# Mutating an antibody against a glutaredoxin domain-containing protein

The target is a glutaredoxin domain-containing protein from Gammaproteobacteria. Its binding site spans helices and loops, mixing aromatic side chains with charged ones.

Target sequence: MPLKALALLLFSLVIADYFHLLEPRLTPNNKSVILYSTSWCRYCEQARDFFTRQNIHFIEKDIERDPIARQEYEQYHGQGVPLIVINDTLMQGFQARRFQQLYEK

Starting antibody Fv: VH: QVQLVQSGAEVKKPGASVKVSCRASGYTYTYGVSSWVRQAPGQGLEWMGWISLSLGFTDYSQKLQGRVTMTTDTSTNTVYMELRTLQSDDTAVYYCARSDSDDDTASSDEAMTVWGQGTTVTVSS VL: DVVMTQSPLSLPVTLGQPASISCRSSQSLVFFGGSTFLNWFQQGPGQSPRRLIYKASNRASGVPDRFSGSGSGTDFTLKISRVEAEDVGVYYCMQSLGYPDTFGGGTKVEIK

Predicted structure:
């Protein structure tokens, strides 16, 4: 790749990251990730897609269809979907950069 | 095949409330959401919010927060939208919408694939 | 809130000819390198809205292949390759990246 083309590519990537156009890059680790979700939840879909693309292992528990998952969710005092549990840390809703902070801590 | 049938047209005075029903037929729904969208005369579409059918979770537009309440009656497959403290600019056709299936693989993209026929609410002095 | 801007507001077309509708969002509708959360709806005269396109380019079930969506980021286009009489009505784009869902102002398609 010529040097000018590489420089333009790197500049474009910096601009895209600044405007939140690029997905955060995570290194998978041994933390437990549980996604309490429903099938219709658009932020759950975003979390699911993000975890899959980042190769983050997670357990998904549908609180609408699985009574045990609903009981667990209630014990965590969940408010809406998704509720994400990273080891023992709760994340209400899904924000990719907030997840990155909690996951990489 | 799912059909959504809404309650009939209503004429209200300012300060009153209206409660619009939306009944699903042809399929018994356990899961999913019902969305509400309104359209003032000669205007575009305005999202009002949604309610989950089995969990009762809601999310209302900030503009309508405090004036709108959505409820469900699962025994009749009916969702209700109540708008309180009506003003003349609440005159609109009110639509309910939802997924056309109770499919385990359904995504949020399918939430507005079936629409009710609309309910005209006229607020006049 | 994400502002959706459509153009033109009115689009007179000749039967059998192509039509093109533009939609612009005030911020990117791409979720971190993933899907694009842009929808297109059609509303015929006196009718309820009907979804045509989801995720910018996917046709909803039962939508004829003369309808196509394209675009990424903030600029989107709905195309009708050959306009038919039943295509008259108002077309709306809508973002579904995050709540509140917001619609464009609409584009009225009518036969010349």
């Amino acid at each position: 790749m010529p040097l000018k083309a590489l420089a333009l590519l790197l500049f474009s990537l910096v601009i895209a990251d600044y405007f939140h156009l690029l997905e955060p890059r995570l290194t998978p680790n041994n933390k437990s990730v549980i996604l309490y979700s429903t099938s219709w939840c658009r932020y759950c879909e975003q979390a699911r897609d993000f975890f899959t693309r980042q190769n983050i292992h997670f357990i998904e528990k549908d609180i609408e269809r699985d009574p045990i998952a609903r009981q667990e969710y209630e014990q965590y005092h969940g408010q809406g979907v998704p509720l994400i549990v990273i080891n023992d840390t709760l994340m209400q809703g899904f924000q990719a950069r907030r997840f990155q902070q909690l996951y990489e801590k | 095949q799912v059909q959504l049938v809404q309650s009939g047209a209503e004429v209200k005075k300012p300060g009153a409330s209206v409660k619009v029903s939306c009944r699903a037929s042809g399929y018994t729904y356990t899961y999913g959401v019902s969305s509400w969208v309104r359209q003032a005369p000669g205007q575009g579409l305005e999202w009002m919010g949604w309610i989950s059918l089995s969990l009762g979770f809601t999310d209302y537009s900030q503009k309508l927060q405090g004036r709108v309440t959505m409820t469900t009656d699962t025994s009749t497959n009916t969702v209700y939208m109540e708008l309180r403290t009506l003003q003349s600019d609440d005159t609109a056709v009110y639509y309910c919408a939802r997924s056309d299936s109770d499919d385990d693989t359904a995504s949020s993209d399918e939430a507005m694939t079936v629409w009710g026929q609309g309910t005209t609410v006229t607020v006049s002095s | 809130d994400v502002v959706m801007t459509q153009s033109p507001l009115s689009l007179p077309v000749t039967l059998g000819q192509p039509a093109s509708i533009s939609c612009r969002s005030s911020q990117s509708l791409v979720f971190f390198g993933g899907s694009t959360f842009l929808n297109w709806f059609q509303q015929g005269p006196g009718q309820s809205p009907r979804r045509l396109i989801y995720k910018a380019s996917n046709r909803a079930s039962g939508v004829p292949d003369r309808f196509s969506g394209s675009g990424s980021g903030t600029d989107f286009t709905l195309k009708i390759s050959r306009v038919e009489a039943e295509d008259v009505g108002v077309y709306y784009c809508m973002q579904s990246l995050g709540y509140p869902d917001t619609f464009g102002g609409g584009t009225k398609v009518e036969i010349k």

Numbering is sequential along each chain. The heavy chain meets target Trp40, Ile63, Glu64 and Arg65, the light chain meets Tyr43, Gln46 and the loop around Leu22, and both reach Arg42 and Glu45. All structures and outcomes are computed rather than measured, and may be mistaken.

## Heavy-chain D104G + light-chain F32Y

Q: Is binding lost with heavy-chain D104G + light-chain F32Y?

A: No, a large gain is predicted. In CDR-H3, Asp104 gives up its packing and salt bridge with target Arg65, and the glycine backbone hydrogen-bonds to target Ser39. In CDR-L1, Tyr32 keeps the phenylalanine's contacts with target His20, Leu22, Glu23, Pro24 and Ala96, adding a backbone hydrogen bond to Arg53. Glycine's flexibility may help its loop settle, but neither mutation can be credited alone. Both enter the working design, the base for each new design.

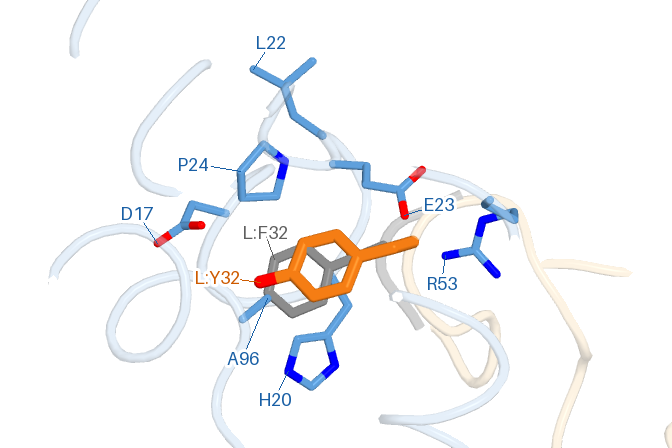
Light-chain F32Y, old side chain gray and new orange, with target residues including His20, Leu22, Pro24 and Arg53 in blue. In every panel, a dashed line is a polar contact in that particular model; a bond that most other predictions lack is treated as absent in the text.

## Light-chain G34A

Q: Is binding worse or better with light-chain G34A?

A: Better, as modelled. Gly34 in CDR-L1 only grazes target Asp49 and Arg53, whereas alanine rests against Arg53. The added methyl contact may outweigh the loss of light-chain Tyr32's backbone bond to that arginine. Ala34 joins the working design.

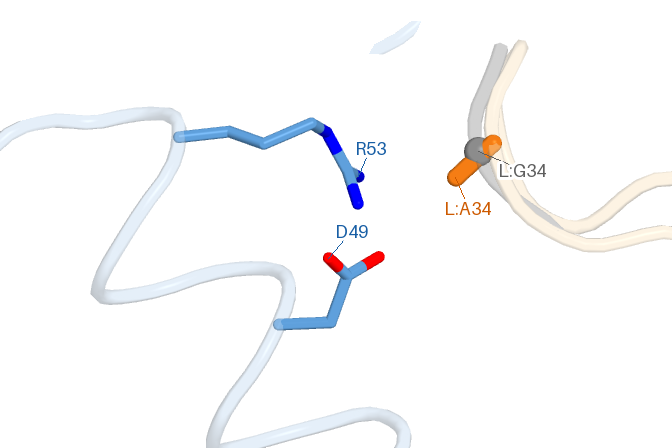
Light-chain G34A beside target Asp49 and Arg53.

## Light-chain G98E

Q: Is this binder improved by light-chain G98E?

A: It appears not; predicted binding hardly changes. Glycine and glutamate at this CDR-L3 position both just brush target Arg42 and Tyr43, so the new charge finds no salt bridge. Elsewhere, light-chain Phe37 gains contact with target Glu45, while heavy-chain Ala106 loses a backbone hydrogen bond with target Trp40. The working design keeps Gly98.

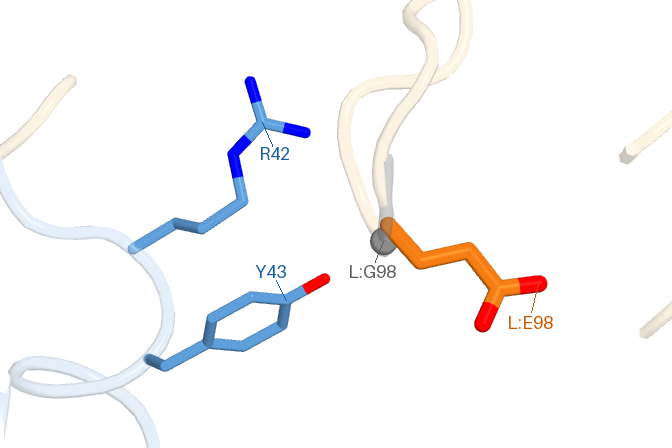
Light-chain G98E beside target Arg42 and Tyr43.

## Light-chain Q27I + S96E

Q: At a best estimate, does light-chain Q27I + S96E strengthen, weaken or preserve binding?

A: It weakens binding greatly, by this prediction. Position 27 in CDR-L1 loses a faint contact with target Phe19. In CDR-L3, Glu96 keeps serine's backbone bond to target Arg42 and now lies against that residue, without a salt bridge.

Meanwhile, light-chain Tyr99 loses its packing with target Arg42 and its backbone bond to Tyr43. Heavy-chain Gly104 loses its bond to target Ser39, although heavy-chain Ser54 gains packing with target Glu64. Glutamate may crowd its loop, but the two mutations' effects cannot be separated. Neither is kept.

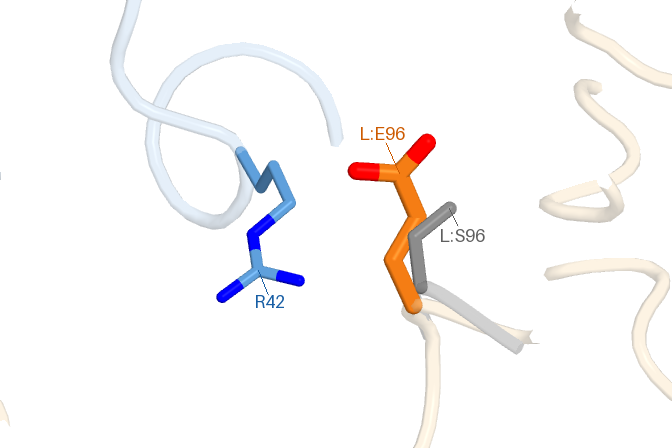
Light-chain S96E beside target Arg42.

## Light-chain D101W

Q: Does light-chain D101W make this binder stickier?

A: No, it is predicted to be far less sticky. Asp101 in CDR-L3 forms a salt bridge with target Arg42, while the bulky, neutral tryptophan finds no steady contact. Heavy-chain Phe57 also loses touch with target Ile63. The charge pair appears important, and Asp101 stays.

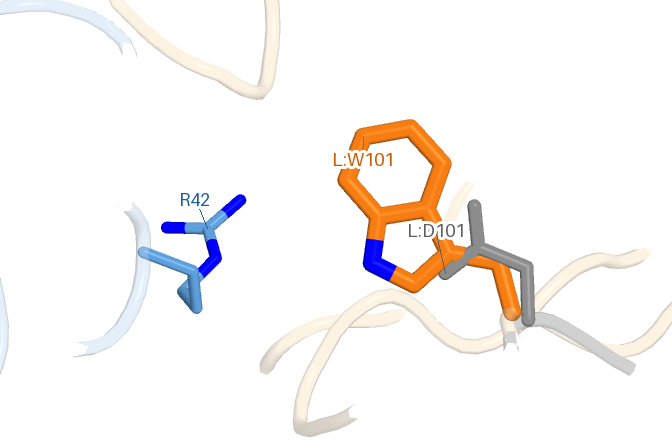
Light-chain D101W with target Arg42.

## Heavy-chain S54R

Q: Is binding lost with heavy-chain S54R?

A: Yes, computed binding declines sharply. Ser54 in CDR-H2 hydrogen-bonds to target Glu64. Arginine instead lies against that glutamate and bonds to its backbone, forming no salt bridge, while neighbouring heavy-chain Leu55 loses contact with target Arg70. A short hydroxyl side chain probably fits this spot better than a long charged one. Ser54 stays.

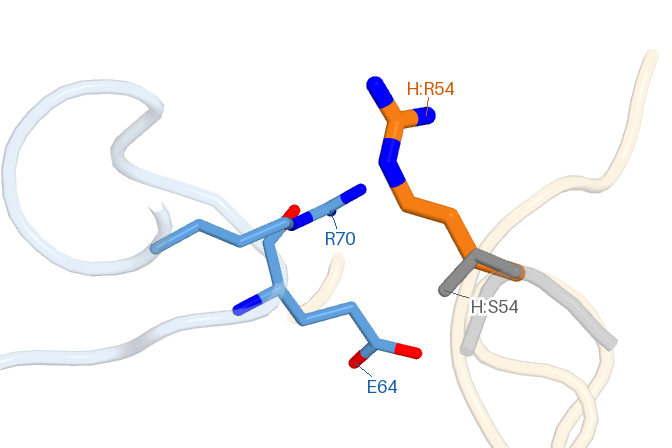
Heavy-chain S54R with target Glu64 and Arg70.

## Heavy-chain Y31D

Q: Is binding worse or better with heavy-chain Y31D?

A: Worse, by prediction. Tyr31 in CDR-H1 lies against target Glu64 and Arg65. Aspartate gains a salt bridge with Arg65 but brings its negative charge up against Glu64, and heavy-chain Gly104 loses its bond to target Ser39. Repulsion and the missing ring plausibly cost more than the bridge returns. Tyr31 stays.

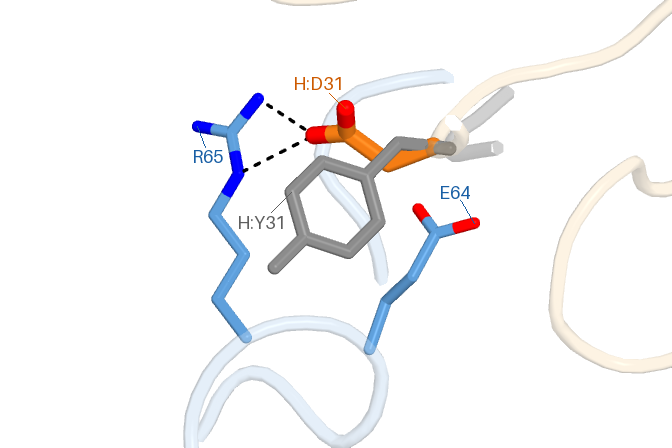
Heavy-chain Y31D beside target Glu64 and Arg65.

## Heavy-chain S52I + F57D

Q: Is this binder improved by heavy-chain S52I + F57D?

A: It appears not; predicted binding worsens greatly. In CDR-H2, Ser52 sits against target Trp40, and Phe57 covers target Ile63, Tyr73 and Gly80. The mutant cannot be placed reliably on the target, so its contacts are unknown. Isoleucine might crowd the tryptophan, or aspartate might suit the largely nonpolar patch poorly. Both mutations are dropped.

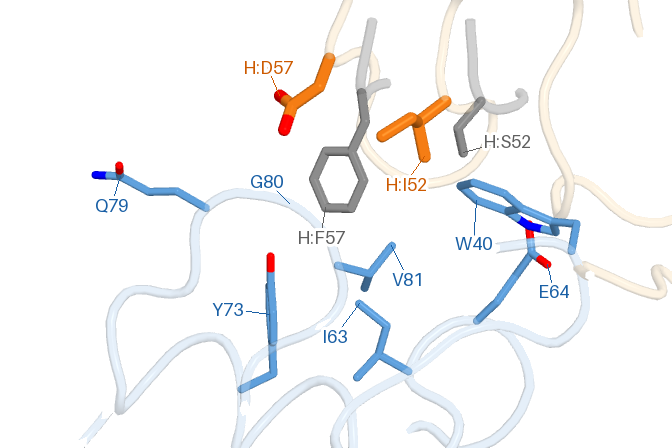
Heavy-chain S52I + F57D laid onto the earlier design's pose, with target residues including Trp40, Ile63, Tyr73 and Gly80.

## Light-chain Y99A

Q: Would you expect light-chain Y99A to strengthen, weaken or preserve binding?

A: Weaken it, by the computed estimate. Tyr99 in CDR-L3 nestles against target Arg42 and Tyr43, hydrogen-bonding to the first and, through its backbone, to the second. Alanine scarcely reaches either. Even the backbone bond disappears, suggesting that the ring helps position the loop. Tyr99 stays.

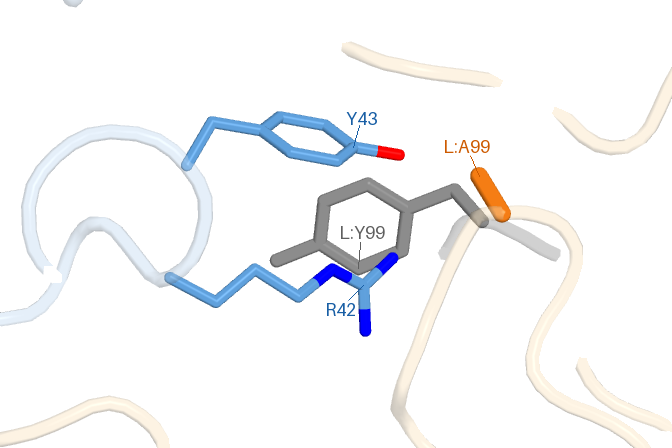
Light-chain Y99A with target Arg42 and Tyr43.

## Light-chain Y99K

Q: Does light-chain Y99K make this binder stickier?

A: No, less sticky, as modelled. Lysine loses tyrosine's packing and hydrogen bonds and only skims target Arg42, although light-chain Tyr32 regains its backbone bond to target Arg53. Taken with the alanine result, this suggests that length cannot substitute for the aromatic ring and its hydroxyl. The working design is unchanged.

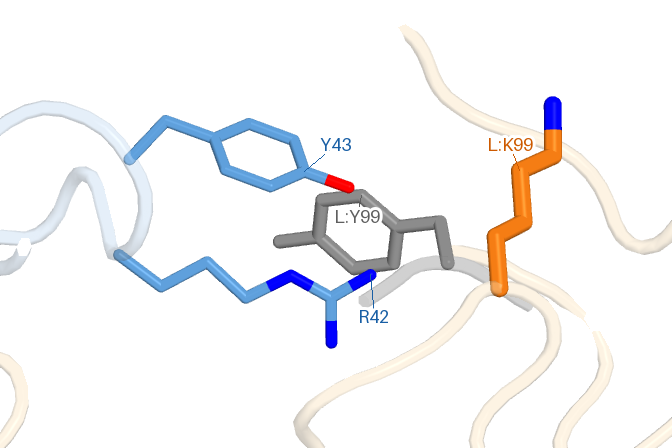
Light-chain Y99K with target Arg42 and Tyr43.

## Heavy-chain S108G + light-chain G98R

Q: Is binding lost with heavy-chain S108G + light-chain G98R?

A: Yes, a steep decline is predicted. Ser108 in CDR-H3 touches target Arg42 and hydrogen-bonds to Glu45; glycine does neither, merely grazing target Ser39 and Trp40. Light-chain Arg98 makes only faint contact with target Arg42.

Backbone bonds from heavy-chain Ala106 to target Trp40 and from light-chain Leu97 to target Gln46 also vanish, as does light-chain Tyr32's contact with target Leu22. The missing hydroxyl, the added positive charge near Arg42, or both could be responsible. Neither mutation is kept.

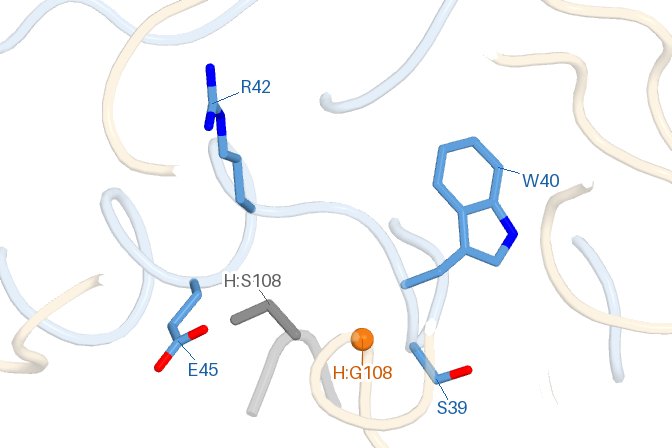
Heavy-chain S108G with target Ser39, Trp40, Arg42 and Glu45.

## Light-chain S28Y + V30S

Q: Is binding worse or better with light-chain S28Y + V30S?

A: Worse, as computed. In CDR-L1, Ser28 has no steady target contact, whereas tyrosine reaches target Leu21. Position 30 brushes target His20 as either valine or serine. These contacts do not explain the decline, and the pair is dropped.

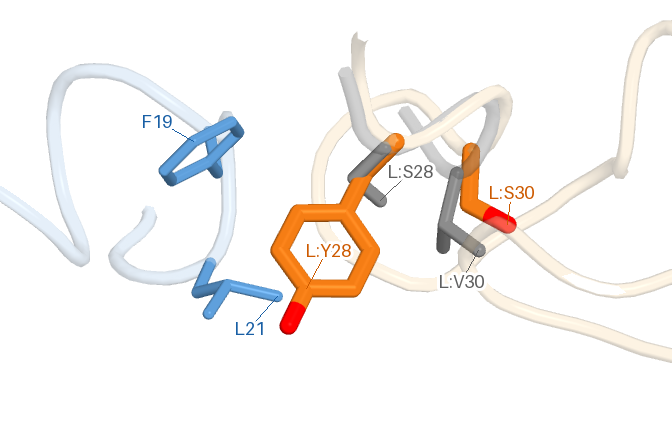
Light-chain S28Y + V30S with target Phe19 and Leu21.

## Light-chain F37Y

Q: Is this binder improved by light-chain F37Y?

A: It appears so; predicted binding strengthens. Phe37 in CDR-L1 hardly meets target Glu45 and Gln46. Tyrosine hydrogen-bonds to Glu45 and settles against Gln46, and light-chain Tyr32 recovers its backbone bond to target Arg53. The added hydroxyl probably bridges the gap to the carboxylate while preserving the ring's fit. Tyr37 joins the working design.

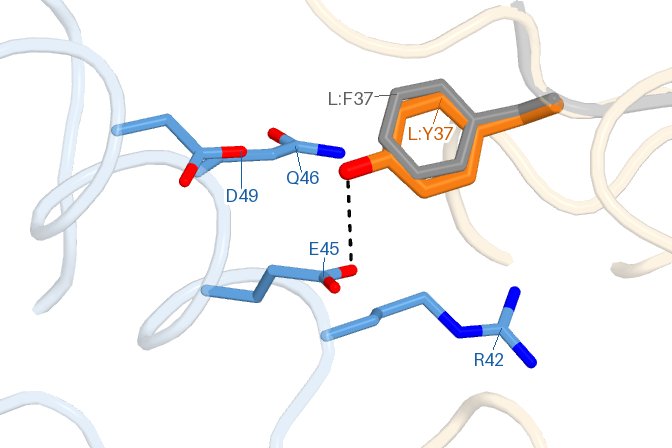
Light-chain F37Y with target Arg42, Glu45, Gln46 and Asp49.

## Heavy-chain S108T

Q: What is your estimate: does heavy-chain S108T strengthen, weaken or preserve binding?

A: It roughly preserves it, by this prediction. Threonine retains serine's contact with target Arg42 and hydrogen bond to Glu45, adding packing against Trp40 and Glu45. The shared hydroxyl seems to matter more than the extra methyl. The working design keeps Ser108.

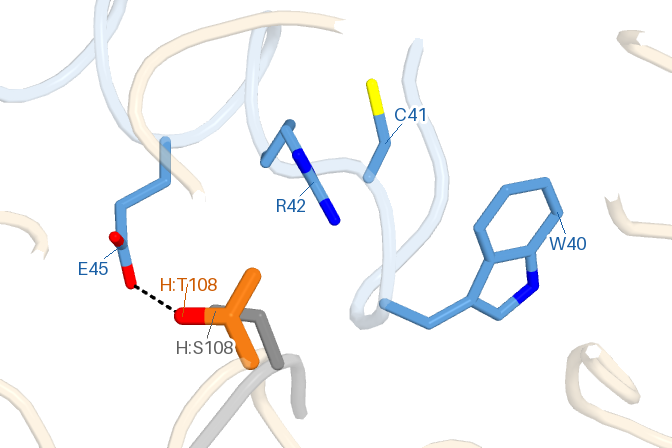
Heavy-chain S108T with target Trp40, Cys41, Arg42 and Glu45.

## Light-chain A34I

Q: Does light-chain A34I make this binder stickier?

A: No, it is expected to be about equally sticky. In the current working design, Ala34 only brushes target Arg53, while isoleucine presses against both Asp49 and Arg53. A side chain here seems preferable to glycine, perhaps by steadying the loop, but extra bulk brings no clear return. Ala34 stays.

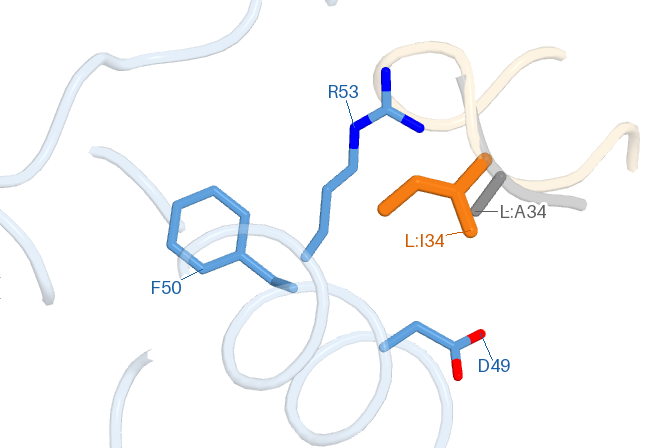
Light-chain A34I with target Asp49, Phe50 and Arg53.

## Heavy-chain D104G + light-chain F32Y + G34A + F37Y

The best design overall carries these four mutations. It is predicted to bind far better than the starting antibody, and its interface is modelled with confidence.

Final sequence: VH: QVQLVQSGAEVKKPGASVKVSCRASGYTYTYGVSSWVRQAPGQGLEWMGWISLSLGFTDYSQKLQGRVTMTTDTSTNTVYMELRTLQSDDTAVYYCARSDSDDGTASSDEAMTVWGQGTTVTVSS VL: DVVMTQSPLSLPVTLGQPASISCRSSQSLVFYGASTYLNWFQQGPGQSPRRLIYKASNRASGVPDRFSGSGSGTDFTLKISRVEAEDVGVYYCMQSLGYPDTFGGGTKVEIK

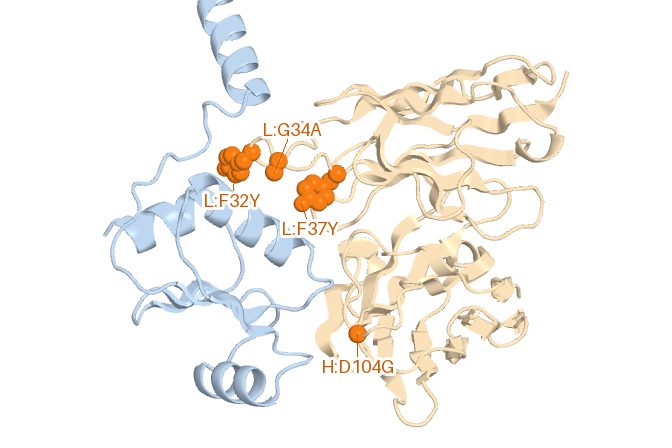
The whole final complex, with the target pale blue, the binder pale orange and side chains that differ from the start as orange spheres.

## What this target wants from a binder

Around target Arg42 and Tyr43, the predictions favor a salt-bridging aspartate at light-chain 101 and a tyrosine at light-chain 99. Target Glu45 is best served by hydroxyls: tyrosine at light-chain 37, and serine or threonine at heavy-chain 108. Near target Glu64 and Arg65, they favor a small hydrogen-bonding residue at heavy-chain 54 and an aromatic ring at heavy-chain 31. Beside target Arg53, alanine at light-chain 34 suffices.

Evidence from paired mutations is less specific, but supports heavy-chain Gly104 with light-chain Tyr32, and keeping heavy-chain Ser52 and Phe57 against target Trp40 and Ile63, respectively.

The predictions discourage removing contacting rings or the salt bridge to target Arg42. They also discourage adding a charge simply because an opposite one lies nearby, since no design that introduces a charged side chain improves on the working design.